The target is the HicB-like antitoxin of toxin-antitoxin system domain-containing protein from Cyanobacteriota.

Target sequence (residues unprefixed): MNYRYSLLIQWSEEDKLYLVTLPEFAQLAMQPCSYGHSYEEAIANAQEAIAGYLEYCQEEGLTPPSPSSVAA

Starting antibody Fv (heavy H:, light L:, each numbered sequentially): VH: EVQLVQSGAEVKKPGESLKISCKGSGYTGHYVEIGWVRQMPGKGLEWMGIIYIGNSDTRYSPSFQGQVTISADKSITTAYLQWSSLKASDTAMYYCARRRKYIPKLRKFLWGQGTLVTVSS VL: DIVMTQTPLSSPVTLGQPASISCRSSQSLYSLIFRNSLSWLQQRPGQPPRLLIYEASNRASGVPDRFSGSGAGTDFTLKISRVEAEDVGVYYCMQTFQLPFTFGGGTKVEIK

The two are predicted to dock like this:
């Protein structure tokens, strides 16, 4: 999957997990919204979460958020 | 609109097999979890297990492990609950419940209408 | 398994009066990612369970505002501010914090 959405991955000592925030989706759903036991797992799960959010948007007739651009 | 529709009531004899279904509609079939819940006559709710439709990852409550099989057909957004050999004690109402896997505020279970299974000699 | 202890078992109430249902979990249901993973369900006679409250305090769509949930961690409360005839049924708390998910024993609300 080659999404262009941002990922912020942070360790949670409370949960003993890497938590993932999807900043572009903050208006759609509470963040953080996915997790993993490693960077690799957190990234894979975040990609599934993005697909799930896009599926939700399609089901509800919502326009998905645009990926953020890095300013030139 | 997303709805859950379960297969119709079943009347069976001990020892027979059975597979009941829970069908979701619309686009939501891939990134959702379907749980199964038993309610014996006059009793409370019991969690049986849950399946993630996206990859068929299945987790059972310990008391149901090995007693039933939970499966899914991703192509038609359908989850199944099946017994290889029914017992009279399997007489109950069986509910399916669906939630989205990854979206916290959308991790609300939507409940099916129930399938009554009656197993009697 | 997380044990959910629900009280009372039966709650006969006079029409128009409040009802209060308590649910206690054997361990905390709070996590940073999923908050308080406690739901309240209503099951009217002969009907499937219906979600009333999720994440301890959020009303599901179409649920009247006379229903409210509160609590955190291990202690949760469902309140019905003015019981109506349509509120008769059995109410369950359900934890969705860890598998297997578990339910309280149920509280039967009835009009006396």
């Amino acid at each position: 999957m080659n999404y262009r959405y941002s990922l912020l991955i942070q360790w949670s000592e409370e949960d003993k997990l890497y938590l993932v925030t999807l900043p572009e989706f903050a208006q759609l759903a509470m963040q953080p919204c996915s997790y993993g036991h490693s960077y690799e797992e957190a990234i894979a799960n975040a990609q599934e979460a993005i697909a799930g959010y896009l599926e939700y948007c399609q089901e509800e007739g919502l326009t998905p958020p645009s990926p953020s651009s890095v300013a030139a | 609109e997303v709805q859950l529709v379960q297969s119709g009531a079943e009347v069976k004899k001990p020892g027979e097999s059975l597979k009941i279904s829970c069908k979701g509609s619309g686009y939501t079939g891939h990134y959702v979890e379907i749980g199964w819940v038993r309610q014996m006559p006059g009793k409370g709710l019991e969690w049986m297990g849950i399946i993630y439709i996206g990859n068929s990852d299945t987790r059972y409550s310990p008391s149901f492990q090995g007693q039933v099989t939970i499966s899914a057909d991703k192509s038609i957004t359908t989850a199944y609950l099946q017994w290889s050999s029914l017992k009279a004690s399997d007489t109950a109402m069986y509910y399916c419940a669906r939630r989205r896997k990854y979206i916290p505020k959308l991790r609300k279970f939507l409940w099916g209408q129930g399938t009554l299974v009656t197993v009697s000699s | 398994d997380i044990v959910m202890t629900q009280t009372p078992l039966s709650s006969p109430v006079t029409l128009g009066q409040p009802a209060s249902i308590s649910c206690r979990s054997s361990q905390s249901l709070y996590s940073l990612i999923f908050r308080n993973s406690l739901s309240w369900l209503q099951q009217r006679p002969g009907q499937p369970p219906r979600l009333l409250i999720y994440e301890a305090s959020n009303r599901a769509s179409g649920v009247p505002d006379r229903f409210s949930g509160s609590g955190a961690g291990t202690d949760f409360t469902l309140k019905i501010s003015r019981v109506e005839a349509e509120d008769v049924g059995v109410y369950y708390c359900m934890q969705t914090f860890q598998l297997p998910f578990t339910f309280g024993g149920g509280t039967k609300v009835e009009i006396k």

All structures and binding effects described here, however plausible, are computed rather than measured.

## Step 1

H:Y52L/H:R100Q replaces a tyrosine hydrogen-bonded to Glu48 and an arginine that lies against Tyr56 and pairs with Glu59. This variant is predicted to bind worse than the start, which remains the working design. Its placement is uncertain, but removing partners for both glutamates may explain the loss.

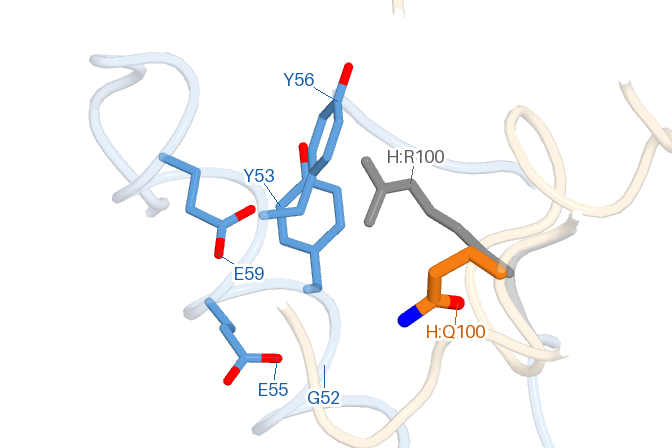
H:R100Q (old side chain gray, new orange) is shown with target Glu55, Tyr56 and Glu59 (blue). Throughout, dashed lines are the polar contacts of just the one model drawn; the description keeps to bonds found in a majority of the models.

## Step 2

In H:Y27H/L:I33A, the outgoing tyrosine contacts Gln58, and the isoleucine lies along Pro32 to Tyr35. Computed affinity seems far higher, and both changes enter the working design. H:His27 only grazes Gln58 and Glu59, while L:Ala33 meets Asp15 and hydrogen-bonds to it through its backbone. Elsewhere, H:Tyr102 gains Tyr35 and H:Ile103 gains Cys33. The smaller alanine may let the loops settle differently, although neither change is tested alone.

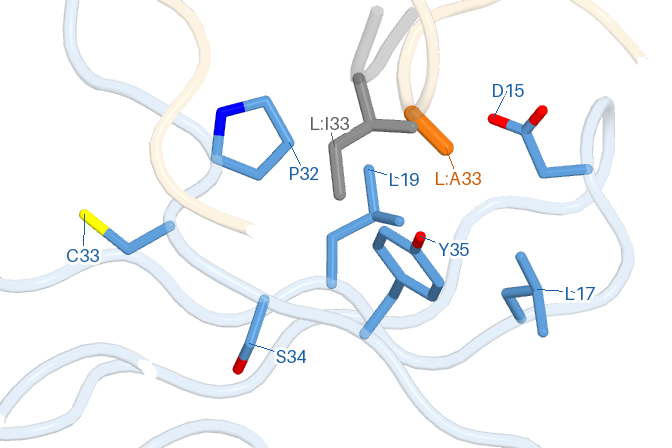
L:I33A is shown with Asp15 and Pro32 to Tyr35.

## Step 3

H:L106W enlarges a CDR-H3 leucine resting against Tyr53 and Tyr56. In silico, this looks like a large downgrade. Tryptophan keeps Tyr56 but trades Tyr53 for Leu28, and H:Tyr102 loses its hydrogen bond to Asn45. The bulky ring probably shifts the loop.

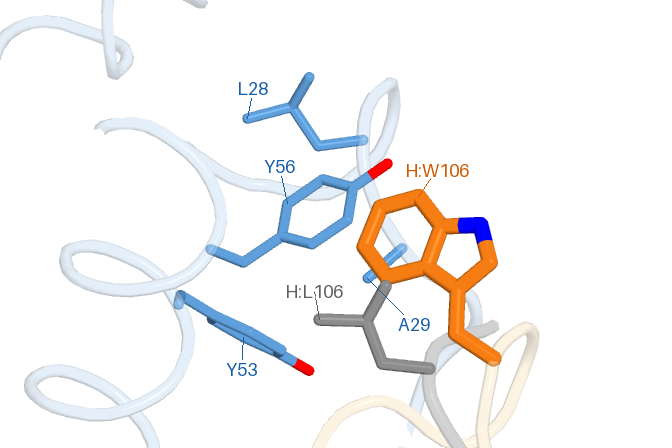
H:L106W is shown with Leu28, Tyr53 and Tyr56.

## Step 4

H:R100F/L:S31G replaces an arginine now salt-bridged to Glu55 and Glu59, and a serine hydrogen-bonded to Asp15. The modelled binder appears to hold the target much less tightly. No reliable pose emerges, but neither new side chain can supply those polar bonds, a plausible cost on an acidic surface.

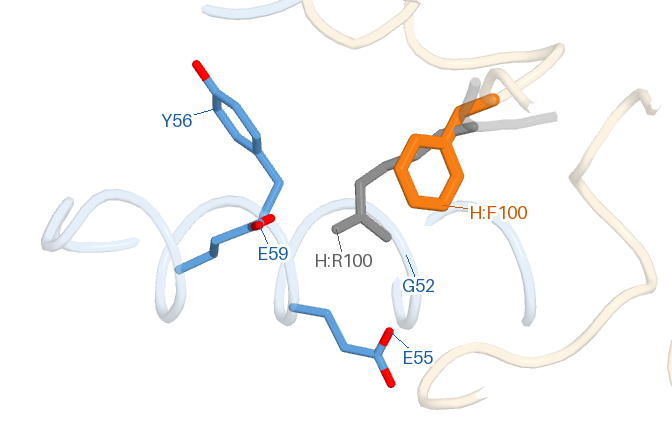
H:R100F is shown with Glu55, Tyr56 and Glu59.

## Step 5

H:Y52R/L:F34M exchanges the tyrosine at Glu48 and a CDR-L1 phenylalanine lying against Leu17 and Tyr35. The prediction is that this makes binding far worse. The new contacts cannot be assigned, and the loss of either aromatic ring could be responsible.

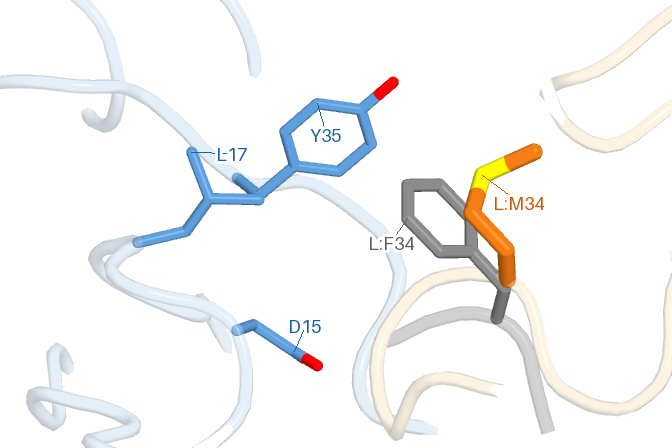
L:F34M is shown with Leu17 and Tyr35.

## Step 6

H:K105P substitutes a CDR-H3 lysine that touches Met30. As a predicted binder, the variant ranks far below the working design. Its pose is unresolved. Proline restricts the backbone and lacks an amide hydrogen, so it may distort the loop.

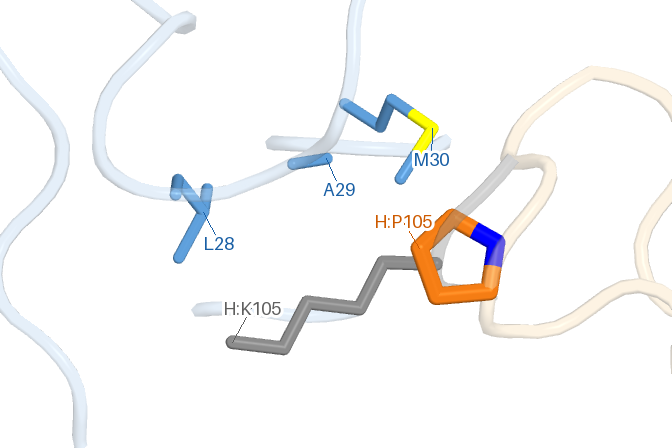
H:K105P is shown with Ala29 and Met30.

## Step 7

H:P104A/L:Y30A replaces a proline against Met30 and Gln31 and a tyrosine that skims Glu14. The variant is expected to bind far worse than the working design. H:Ala104 only brushes Pro32, while L:Ala30 stays marginal at Glu14. Lost proline packing and rigidity seem the likelier cause, though the changes are not separated.

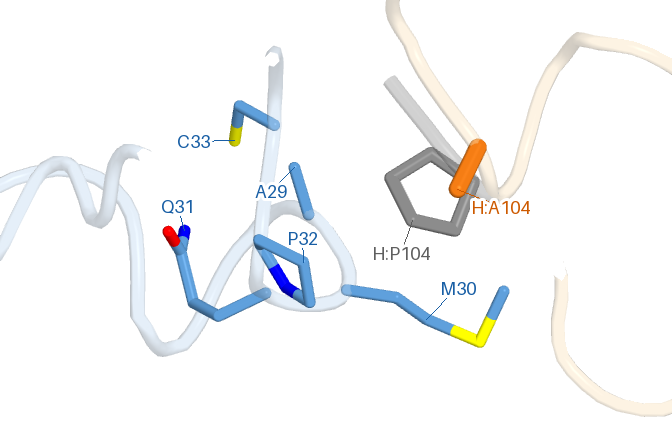
H:P104A is shown with Met30, Gln31 and Pro32.

## Step 8

H:R107F/L:L32K alters an arginine that scarcely reaches Tyr35 and a leucine whose backbone hydrogen-bonds to Glu14 and Asp15. The pair would seem to leave predicted affinity far lower. Lysine might appear suited to this acidic loop, but without a dependable pose the result remains unexplained.

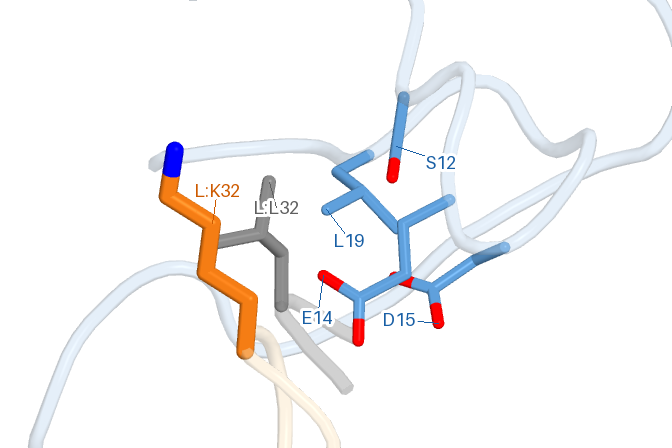
L:L32K is shown with Glu14 and Asp15.

## Step 9

H:Y31N/H:K105E replaces a CDR-H1 tyrosine covering Ala51, Gly52 and Glu55, along with the lysine at Met30. Computationally, it looks like a major setback. H:Asn31 hydrogen-bonds to Glu55 and H:Glu105 to the Met30 backbone, but H:Asn31 misses Ala51, and H:Ile103 loses Met30 and Cys33. The new polar bonds apparently do not repay the lost packing.

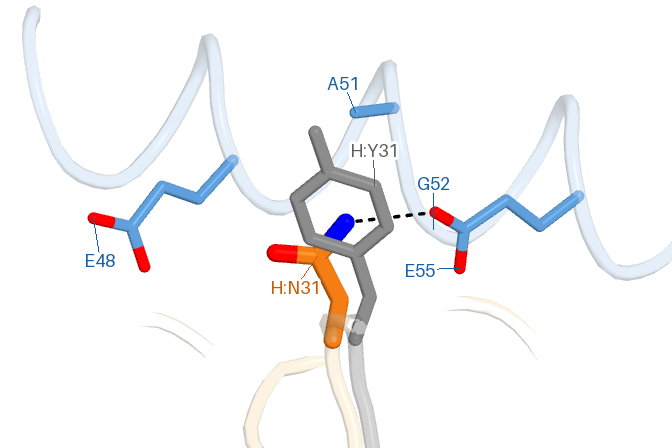
H:Y31N is shown with Ala51, Gly52 and Glu55.

## Step 10

H:I103F changes a CDR-H3 isoleucine seated among Met30, Cys33, Ala49 and Tyr53. The modelled binder appears to bind more tightly and becomes the working design. Phenylalanine keeps those contacts, reaches Leu22 and Phe25, and forms a backbone-to-backbone hydrogen bond with Cys33. Its ring probably fills this hydrophobic pocket more completely.

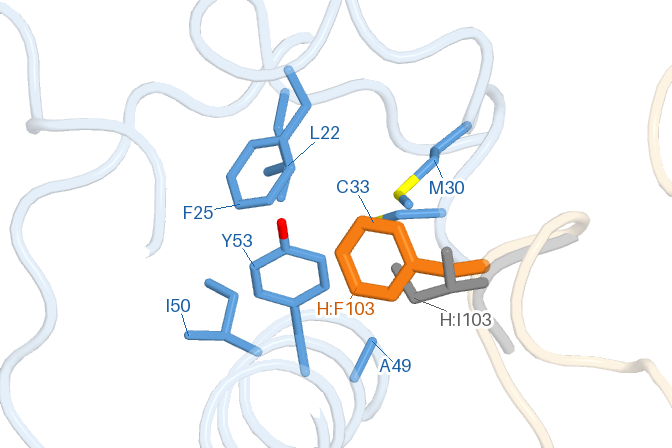
H:I103F is shown with Leu22, Phe25, Cys33 and Tyr53.

## Step 11

H:Y52W swaps the CDR-H2 tyrosine that touches and hydrogen-bonds to Glu48. The change leaves predicted binding about the same, and tyrosine is retained. Tryptophan reproduces both interactions, suggesting that either large aromatic hydrogen-bond donor serves here.

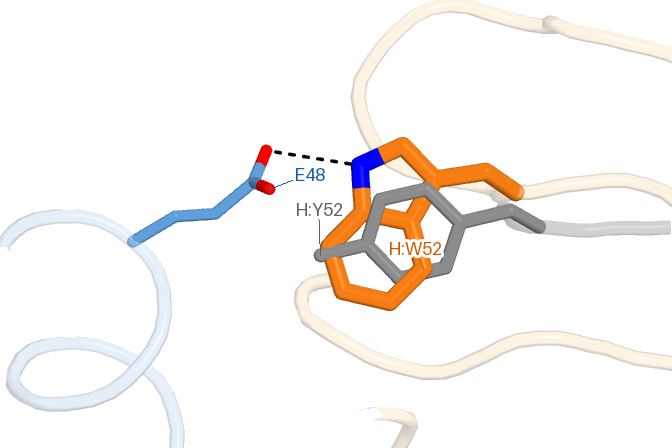
H:Y52W is shown with Glu48.

## Step 12

H:F103I/L:S31K returns the pocket phenylalanine to isoleucine and replaces the serine bonded to Asp15. The variant is predicted to rank far below the working design. H:Ile103 touches only Tyr53, while L:Lys31 lies against Asp15 and bonds to its backbone. Poorer pocket filling probably contributes, and since the drop exceeds the gain in step 10, lysine may add a cost.

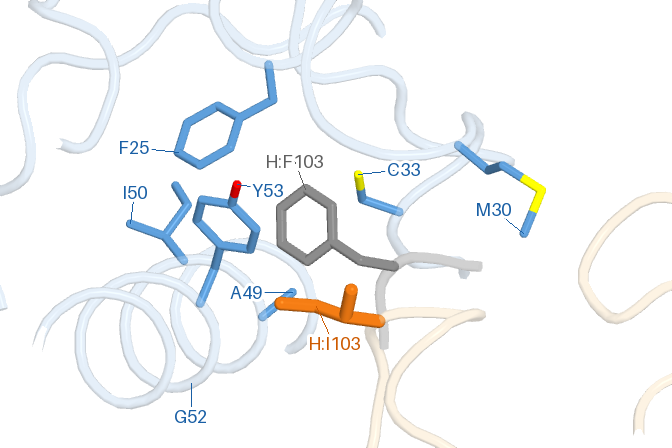
H:F103I is shown with Phe25, Cys33 and Tyr53.

## Step 13

H:F103L alone replaces the ring that reaches Leu22 and Phe25. This binder is computed to hold the target less well than the working design. Leucine keeps most pocket contacts but loses Leu22 and the backbone bond with Cys33. Like isoleucine, it seems too small to fill the site.

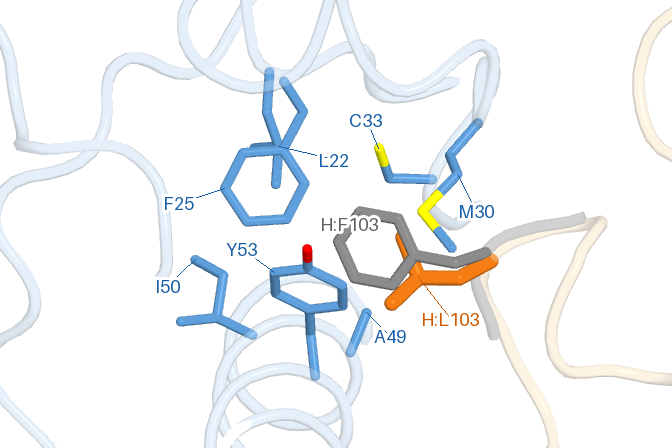
H:F103L is shown with Leu22, Phe25 and Cys33.

## Step 14

H:R98L/H:F103L combines the same pocket change with replacement of an arginine salt-bridged to Glu59. In silico, this looks like a severe downgrade. H:Leu98 makes no lasting contact, and H:Leu103 misses Leu22 and Phe25, although it retains the Cys33 backbone bond. The larger loss than with H:F103L alone suggests that H:Arg98 matters, plausibly through its charge.

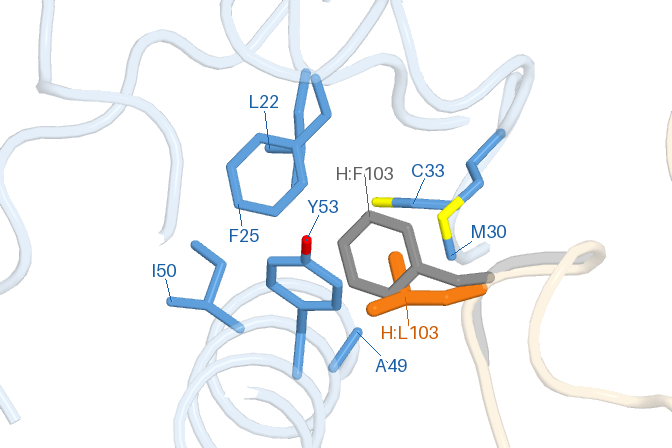
H:F103L is shown with Phe25, Cys33 and Tyr53.

## Step 15

H:Y31L/H:G54R changes the tyrosine lying along helical residues Glu48, Ala51, Gly52 and Glu55, and a CDR-H2 glycine with no consistent contact. Modelled binding appears tighter, and both changes join the working design. H:Leu31 preserves the tyrosine's contacts, including its backbone bond to Glu55, while H:Arg54 adds a salt bridge with Glu48. That charge pair is a plausible source of the gain, but leucine's share is unknown.

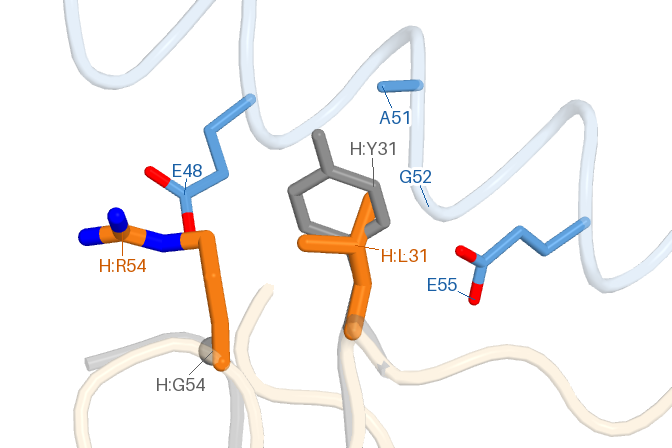
H:Y31L/H:G54R is shown with Glu48, Ala51, Gly52 and Glu55.

## Step 16

H:Y52H/L:R35N replaces the tyrosine at Glu48 and an arginine that contacts Met30 and bonds to the Gln31 backbone. Together they make predicted binding far worse. Histidine keeps the Glu48 hydrogen bond without the packing, and L:Asn35 has no stable partner. L:Ser31 and L:Leu32 also lose bonds to Asp15 and Glu14, respectively, so both patches may loosen.

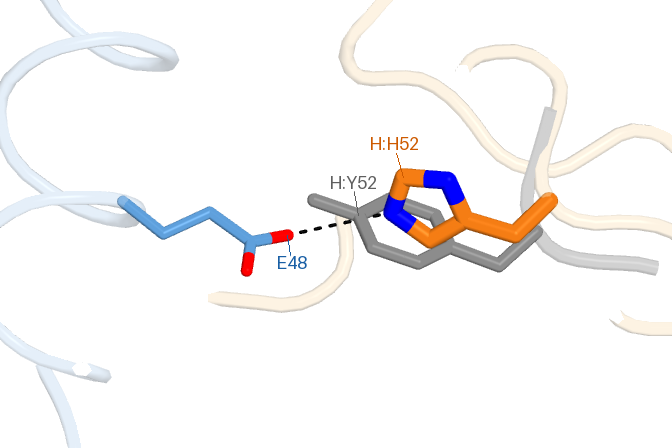
H:Y52H is shown with Glu48.

## Step 17

L:F34K/L:E55L substitutes the phenylalanine against Leu17 and Tyr35 and a CDR-L2 glutamate touching Met30. The variant's computed rank is far below that of the working design. It cannot be placed reliably, though a charged lysine is probably a poor match for the ring's largely nonpolar site.

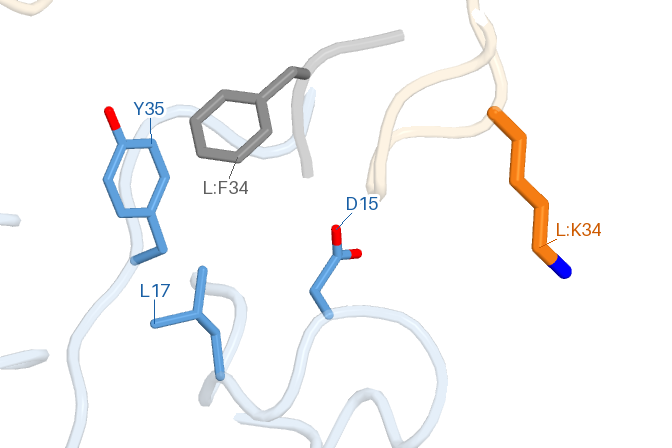
L:F34K, laid onto the earlier design's pose, is shown with Leu17 and Tyr35.

## Final design and target preferences

The best design comes from step 15 and carries H:Y27H/H:Y31L/H:G54R/H:I103F/L:I33A. It is predicted to bind far better than the start, with a confidently modelled interface.

Final sequence: VH: EVQLVQSGAEVKKPGESLKISCKGSGHTGHLVEIGWVRQMPGKGLEWMGIIYIRNSDTRYSPSFQGQVTISADKSITTAYLQWSSLKASDTAMYYCARRRKYFPKLRKFLWGQGTLVTVSS VL: DIVMTQTPLSSPVTLGQPASISCRSSQSLYSLAFRNSLSWLQQRPGQPPRLLIYEASNRASGVPDRFSGSGAGTDFTLKISRVEAEDVGVYYCMQTFQLPFTFGGGTKVEIK

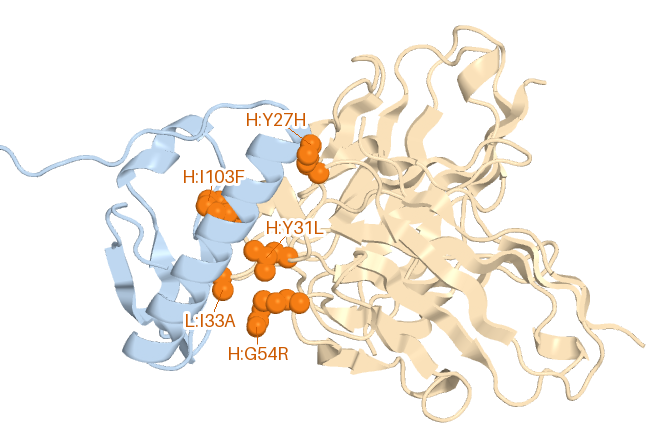
The final complex shows the target in pale blue, the binder in pale orange and side chains differing from the start as orange spheres.

The predictions favor a hydrophobic CDR-H3 center. H:Phe103 suits the pocket lined by Leu22, Phe25, Cys33, Ala49 and Tyr53 better than leucine or isoleucine. Beside it, H:Tyr102 bonds to Asn45, H:Pro104 covers Met30 and Gln31, and the medium-sized H:Leu106 meets Tyr53 and Tyr56.

Along the acidic helix, they favor arginines: H:Arg54 at Glu48, H:Arg98 at Glu59, and H:Arg100 at Glu55 and Glu59. Tyrosine or tryptophan suits H:52, and H:Leu31 provides nonpolar cover for Ala51 and Gly52. The favored light chain places small residues, L:Ser31 and L:Ala33, at Asp15, with aromatic L:Phe34 against Leu17 and Tyr35, and L:Arg35 reaching Met30 and Gln31.

The predictions disfavor proline at H:105 and tryptophan at H:106. Less certainly, because the evidence comes from paired changes, they also disfavor removing the salt-bridging arginines or H:Pro104, and placing lysine at L:31, L:32 or L:34 despite the acidic loop nearby.